# Reading a Binding Site: A Minibinder Against a GyrI-like Domain

## The site and the starting design

An acidic residue that shares its surface with tyrosines and tryptophans is the most distinctive feature of this site. The target is a GyrI-like domain-containing protein from Pseudomonadota, and the binder is a minibinder of 84 residues. Every structure and every outcome below comes from computation; nothing has been measured.

Target sequence: MQPTLYLVNHIVTNNFNDPDILQKFNRLWQESSHLFAGGNAVYGVYHNYRSDYKGDYTCSTATETVQEKADVLTPPETDYRIFPCTRETVPQTWQQIWQLEENGGLSRAYQADYEKYCADGSVEIHIGLKAQ

Starting design: QEVEIEILSAEEEYLPGSPEPGLLLRIRATPPGHEPAELYLEVYDRDADLSELRIDAEDYDPEQLIASADVGDLRAVARRTPFR

Here is the predicted structure of the unmutated complex.
């Protein structure tokens, strides 16, 4: 069962050709820092992919807590693969995901993927899979 | 053998939910017998001694442009892109 996500802030960027990507992500998380005070999971949602991980995408911050007038996103009810990590190893984990995809070990759907920042301090990256 | 490293820039990077930033480094890495490449890595300990940054050539993949790096006791991944 996928969570219902209330979108708080967003950026649009590209991993390979956006010179402002660091400033965009810094602003995104700093402007969303209040979400971490609620004792609930906080999400970084990757969606609106133009292609694969080499193309443009949207990253939105989100919560499961109802937000007045927020856009709502429910990740599709496809199979997801979960990659446990830490806040510090999120970049390494994405690199592993890309390598798995390139070597045929992961068939990504490119609908909506998300980082889940759990209240206990753990992090999970959830990757949507193509139908088998 | 060691990869030759030049630090080109260091910019603050904020972790989600953390009030203290780390550093995003852009480096020029030149492994023995290969062309130099510009790579990115994060160092989340602001007190880390960047002069201790090292990459062993055996931990560098010149075809994928990815490496495991050490900064003191910390292990990080140097890669072609700054982000996800």
């Amino acid at each position: 069962m996928q969570p219902t996500l209330y979108l708080v802030n967003h950026i649009v960027t590209n991993n390979f050709n956006d010179p402002d990507i660091l400033q965009k992500f810094n602003r995104l998380w700093q402007e969303s820092s209040h979400l971490f005070a609620g004792g609930n999971a906080v999400y970084g949602v990757y969606h609106n992919y133009r292609s694969d991980y080499k193309g443009d995408y949207t990253c939105s911050t989100a919560t499961e807590t109802v937000q007045e007038k927020a856009d709502v996103l429910t990740p599709p009810e496809t199979d997801y693969r979960i990659f446990p990590c830490t806040r510090e190893t999120v970049p390494q984990t994405w690199q592993q995901i890309w390598q798995l995809e390139e070597n045929g070990g992961l068939s990504r759907a490119y609908q909506a993927d998300y980082e889940k920042y759990c209240a206990d301090g753990s992090v999970e990256i959830h990757i949507g899979l193509k139908a088998q | 053998q060691e990869v030759e490293i030049e630090i080109l820039s260091a910019e603050e990077e904020y972790l989600p939910g953390s009030p203290e930033p780390g550093l995003l480094l852009r480096i020029r890495a030149t492994p023995p017998g290969h062309e130099p490449a510009e790579l990115y890595l994060e160092v989340y300990d602001r007190d880390a001694d960047l002069s201790e940054l090292r990459i062993d050539a055996e931990d560098y993949d010149p075809e994928q442009l990815i490496a495991s790096a050490d900064v003191g006791d910390l292990r990080a991944v140097a890669r072609r892109t700054p982000f996800r």

The acidic residue is the target's Glu115. Around it lie the target's Tyr46, Trp94 and Tyr117, while the target's helices add Leu22, Asn26, Trp29 and Gln95. In the starting model, the binder's Arg84 forms a salt bridge with Glu115, its Pro16 rests against Trp29, and its Tyr14 lies along the helix that carries Asn26. Each candidate below changes one or two binder residues and is compared with the current lead, which at first is this starting design.

## Around Glu115, Pro91 and Phe16

The first candidate puts glutamine in place of Leu15 and lysine in place of Arg84, both in binder loops. Predicted affinity is essentially unchanged, so the starting design remains the current lead. Leu15 had touched the target's Glu88, and glutamine makes no lasting contact. Lys84 loses the modelled salt bridge with Glu115 but stays beside Trp94. It also keeps its positive charge, which may be why the pair is tolerated.

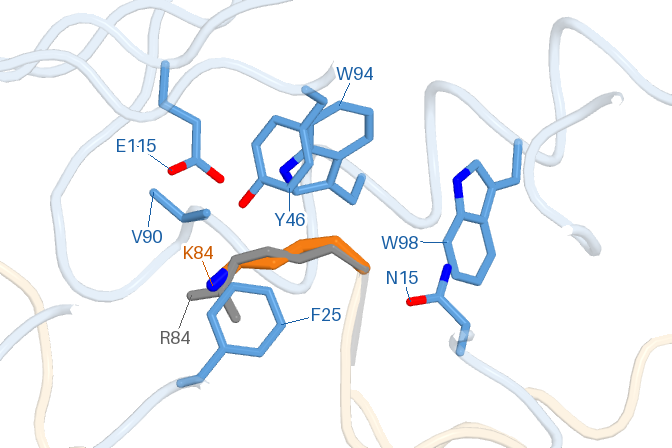
Lysine in place of Arg84, with the target's Asn15, Phe25, Tyr46, Val90, Trp94, Trp98 and Glu115; the old side chain is gray, the new one orange and the target's residues blue. Only one of the repeated predictions is pictured each time, with dashes for its possible hydrogen bonds; the text counts only contacts that most of the models share.

Next comes lysine in place of Arg79, on the binder's fifth strand. This candidate ranks higher and becomes the current lead. Arginine had leaned on the target's Gln95 alone; lysine hydrogen-bonds to Gln95 and to the backbone of Pro91, and lies against Pro91 too. The added contact probably helps, but the whole binder also moves slightly, so the gain may not belong to this side chain alone.

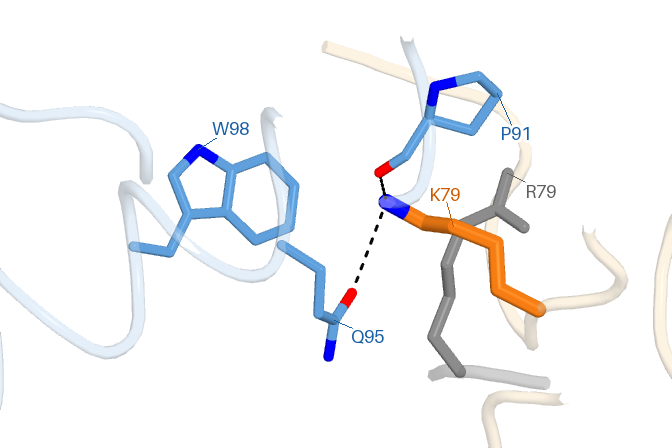
Lysine in place of Arg79, with the target's Pro91, Gln95 and Trp98.

Isoleucine in place of Thr81, in a loop after that strand, is predicted to be helpful, and it too is carried forward. Threonine made only slight contact with the target's Asn15 and Trp98, whereas isoleucine sits firmly against Asn15 and Phe16. A larger, greasier side chain plausibly suits Phe16 better.

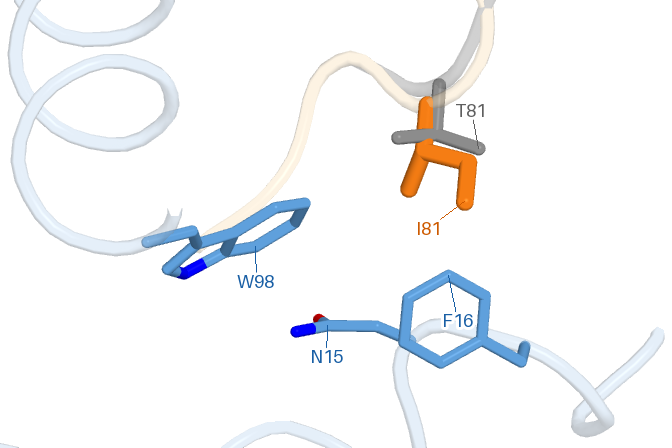
Isoleucine in place of Thr81, with the target's Asn15, Phe16 and Trp98.

The following candidate has glutamate in place of Arg84. The predicted effect is strongly negative, and the current lead stands. Arginine's salt bridge with the target's Glu115 disappears, as does its contact with Tyr46 and Trp94, and glutamate settles against nothing on the target. Two negative charges repel, which is the likely reason.

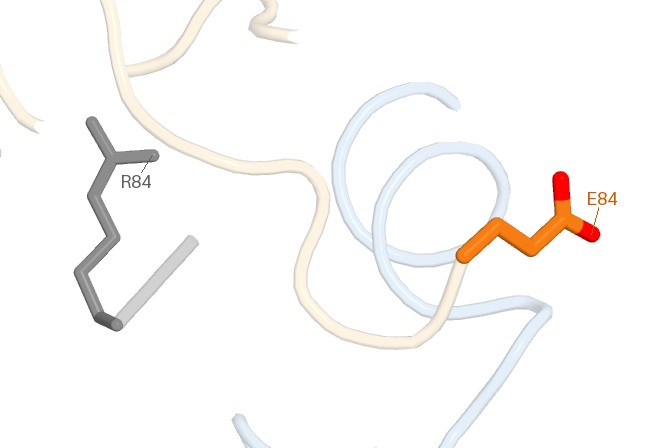
Glutamate in place of Arg84, with the old binder laid onto the new pose; no target residue is close enough to be drawn.

## Trp29 and Arg87

Tryptophan in place of Pro16, in the binder's first loop, is predicted to be very damaging, so it is dropped. The contacts do not explain this: tryptophan still meets the target's Trp29 and adds Phe25. Proline restrains the backbone as no other residue does, and losing that restraint may be the cost.

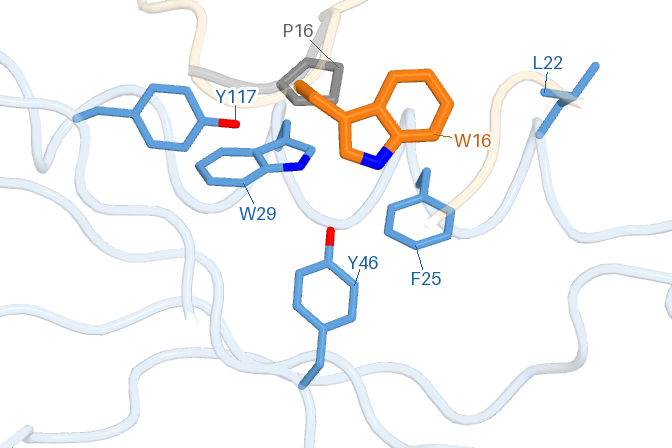
Tryptophan in place of Pro16, with the target's Leu22, Phe25, Trp29, Tyr46 and Tyr117.

Methionine in place of Pro16 also ranks far lower, and the current lead is kept. Here the side chain leaves the target's Trp29 for Val90. The lost backbone restraint could again contribute, alongside the lost aromatic contact.

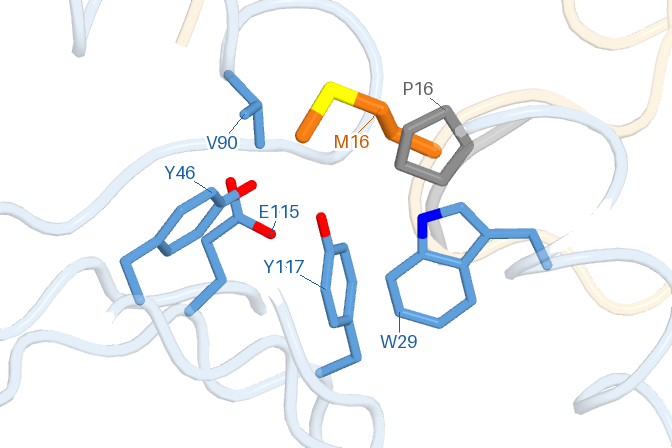
Methionine in place of Pro16, with the target's Trp29, Tyr46, Val90, Glu115 and Tyr117.

Two positions along the same loop, leucine takes the place of Ser18. Predicted affinity is much lower, and the mutation is not kept. Serine only brushed the target's Phe36 and Arg87; leucine only brushes Arg87, while the binder's neighbouring Pro19 lets go of Phe36. The larger side chain may simply fit poorly here.

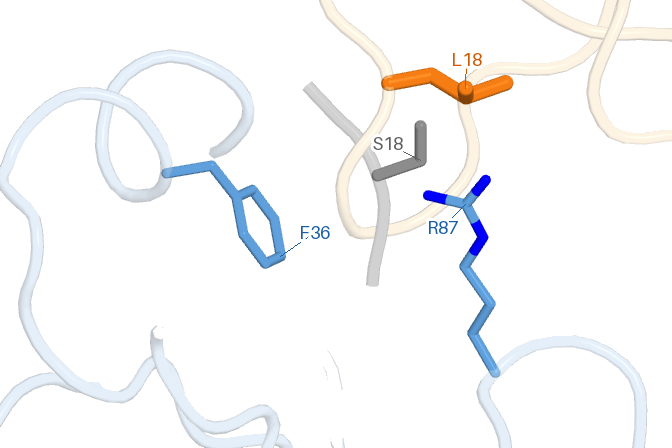
Leucine in place of Ser18, with the target's Phe36 and Arg87.

## Glu115, Arg87 and Pro91

Back at the binder's end, tryptophan in place of Arg84 is predicted to be severely harmful, leaving the current lead unchanged. It gives up the salt bridge with the target's Glu115 and makes only glancing contact with Asn15, Phe16 and Trp98. An uncharged ring cannot replace arginine's positive charge, a reasonable explanation for the drop.

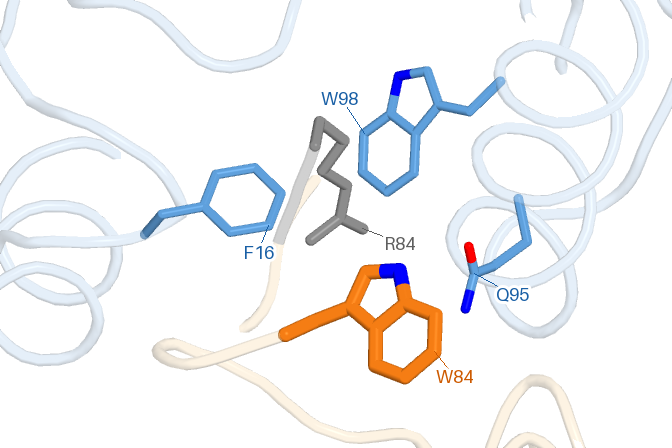
Tryptophan in place of Arg84, with the old binder laid onto the new pose and the target's Phe16, Gln95 and Trp98.

Another candidate pairs leucine in place of Lys79 with methionine in place of Arg84. It ranks lower, and neither mutation is adopted. Leu79 keeps Pro91 but loses both hydrogen bonds to the target; Met84 still lies against Tyr46 and Trp94 but has no salt bridge with Glu115. The loss of two positive charges may matter, though the pair cannot be divided into separate effects.

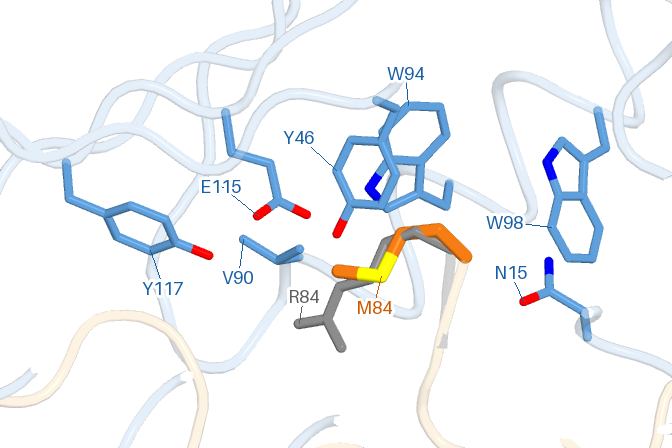
Methionine in place of Arg84, with the target's Asn15, Tyr46, Val90, Trp94, Trp98, Glu115 and Tyr117.

Glutamate in place of Ser18 is predicted to be highly damaging, and serine stays. Yet glutamate gains a salt bridge with the target's Arg87, so the contacts do not account for the result. Glutamate is larger than serine, as leucine is, and bulk may be the shared problem.

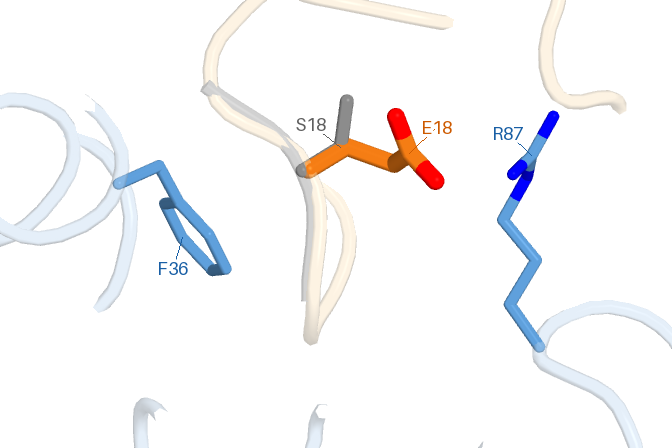
Glutamate in place of Ser18, with the target's Phe36 and Arg87.

Methionine in place of Pro16 then returns, joined by histidine in place of Arg84. The predicted effect is strongly negative, and the current lead holds. His84 gains a hydrogen bond to the target's Tyr46 and touches Phe25, but the salt bridge with Glu115 is gone. Since methionine at position 16 scores as badly by itself, histidine's own share stays unknown.

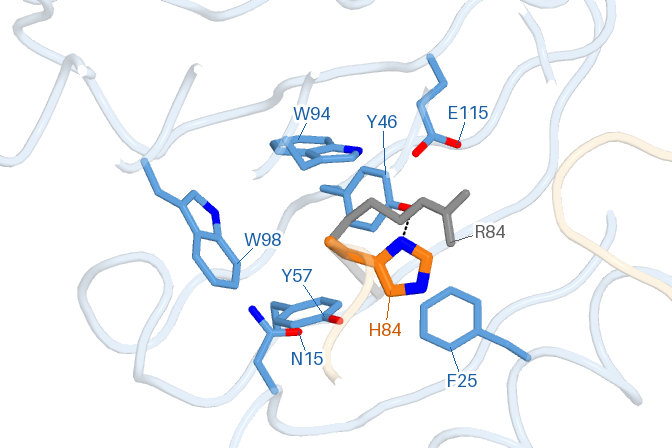
Histidine in place of Arg84, with the target's Asn15, Phe25, Tyr46, Tyr57, Trp94, Trp98 and Glu115.

Glutamine in place of Lys79 lowers predicted affinity, so lysine remains. Glutamine merely grazes the target's Pro91, and the contacts with Gln95 and Trp98 vanish. Its shorter side chain probably gives up too much surface.

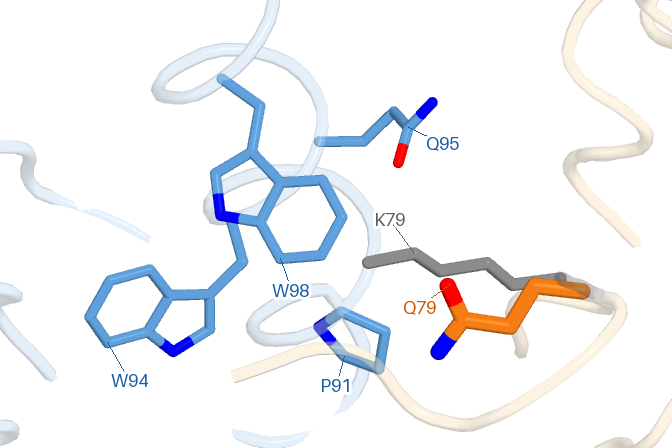
Glutamine in place of Lys79, with the target's Pro91, Trp94, Gln95 and Trp98.

## The helix from Asn26 to Ser33, and its surroundings

Tryptophan in place of Tyr14 and asparagine in place of Pro82, both in loops, make a candidate that is predicted to be harmful and is set aside. Trp14 repeats tyrosine's contacts with the target's Asn26, Trp29, Gln30 and Ser33. Asn82 leaves Leu22 for Phe16 and Trp98, where a polar side chain may be less suited, but no test separates the two mutations.

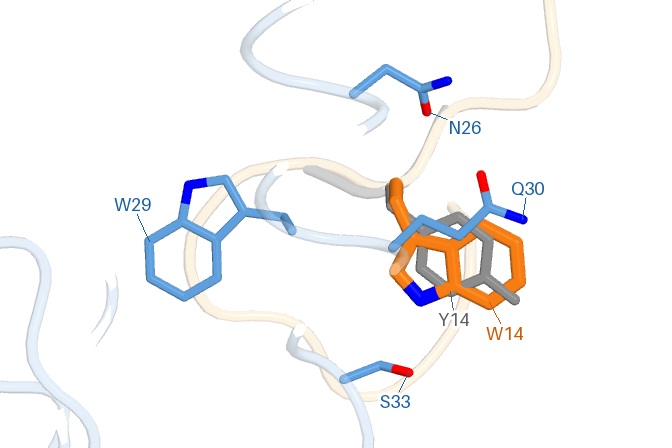
Tryptophan in place of Tyr14, with the target's Asn26, Trp29, Gln30 and Ser33.

Phenylalanine in place of both Tyr14 and Pro16 ranks lower, and the current lead continues. Phe14 preserves every contact tyrosine made, and Phe16 of the binder keeps the target's Trp29 while adding Phe25. The contacts therefore offer little explanation; losing proline's restraint is one possibility.

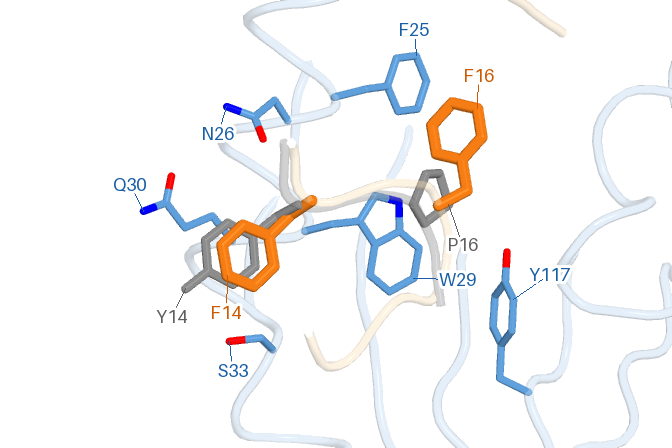
Phenylalanine in place of Tyr14 and of Pro16, with the target's Phe25, Asn26, Trp29, Gln30, Ser33 and Tyr117.

Valine in place of Gly17, in the first loop, comes with asparagine in place of Leu24, on the second strand. Together they are predicted to be very harmful and are rejected. Val17 gains contact with the target's Phe36, Arg87 and Tyr117, but Asn24 loses Leu22. Polar asparagine is a poor match for that leucine, a possible cause, although the two mutations are never tested apart.

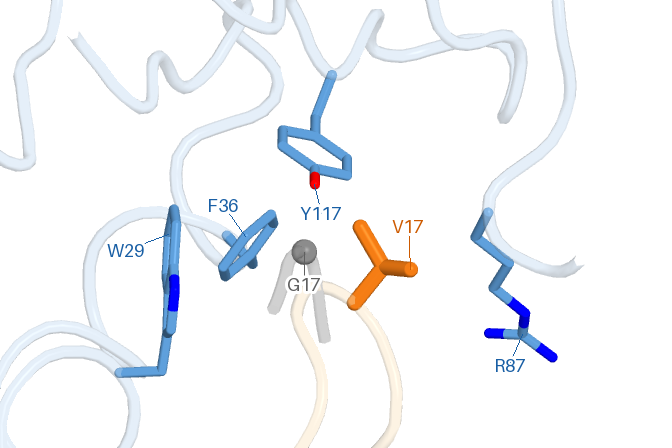
Valine in place of Gly17, with the target's Trp29, Phe36, Arg87 and Tyr117.

Phenylalanine replaces both Lys79 and Ile81 in the next candidate. The pair is predicted to be advantageous and becomes the current lead. Phe79 gives up lysine's hydrogen bonds yet still covers the target's Pro91; Phe81 stays against the target's Phe16 but leaves Asn15. Aromatic rings suit such nonpolar partners, which may outweigh the lost polar contacts, but credit belongs to the pair.

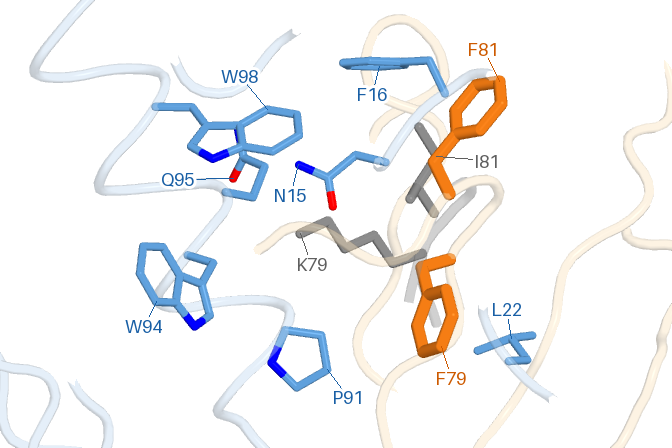
Phenylalanine in place of Lys79 and of Ile81, with the target's Asn15, Phe16, Leu22, Pro91, Trp94, Gln95 and Trp98.

Leucine in place of Tyr14 together with leucine in place of Phe79 sends predicted affinity far down, and the current lead is retained. Leu79 still meets the target's Pro91, but Leu14 touches only Gln30, losing Trp29, Ser33 and the backbone hydrogen bond to Asn26. Leucine lacks tyrosine's aromatic ring, a likely factor, though the mutations are not separated.

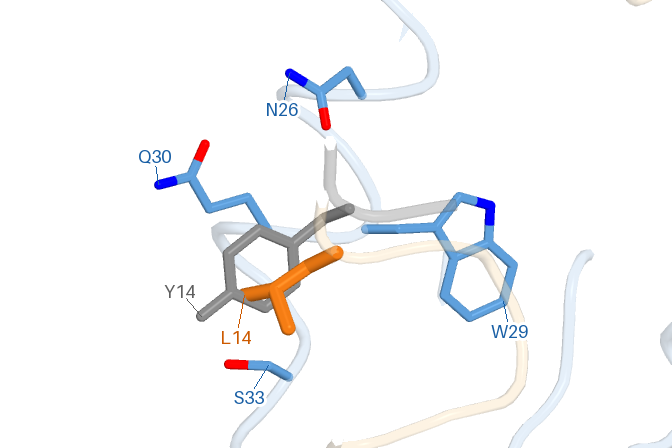
Leucine in place of Tyr14, with the target's Asn26, Trp29, Gln30 and Ser33.

## The final design

The best design overall is the starting sequence with phenylalanine at positions 79 and 81. It ranks far higher than the start, and its interface is modelled with confidence.

Final design: QEVEIEILSAEEEYLPGSPEPGLLLRIRATPPGHEPAELYLEVYDRDADLSELRIDAEDYDPEQLIASADVGDLRAVAFRFPFR

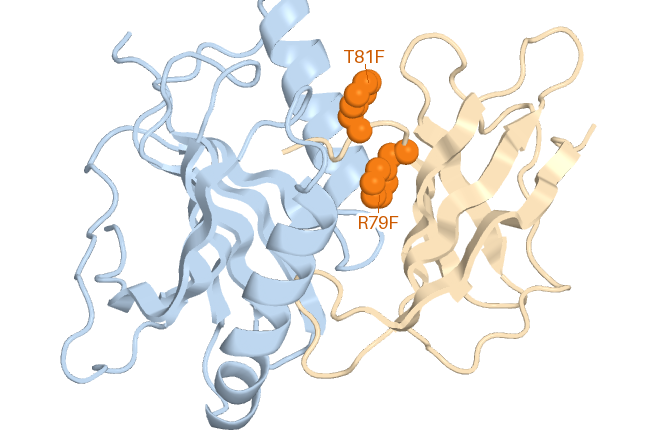
The whole final complex, target pale blue and binder pale orange, with the side chains that differ from the start as orange spheres.

## What this target wants from a binder

The predictions favor a positive charge at binder position 84, facing the target's Glu115. Arginine is the safe choice, lysine appears tolerated, and glutamate or tryptophan should be avoided. Methionine and histidine did poorly only in company with other mutations.

At position 79, the predictions favor a side chain that covers Pro91: lysine over arginine or glutamine, and phenylalanine when paired with phenylalanine at 81. Leucine's value is unclear. Position 81 favors a large nonpolar side chain against the target's Phe16.

In the first loop, proline at 16 and small serine at 18 are best left alone, even when a replacement gains contacts. An aromatic residue at 14 keeps the contacts with Asn26 and Trp29, and tyrosine remains the best-supported choice. Gly17, Leu24 and Pro82 also look worth keeping, with less certainty because their mutations were tested only in pairs. The broader lesson is that an added contact, even a salt bridge, does not guarantee a better predicted binder.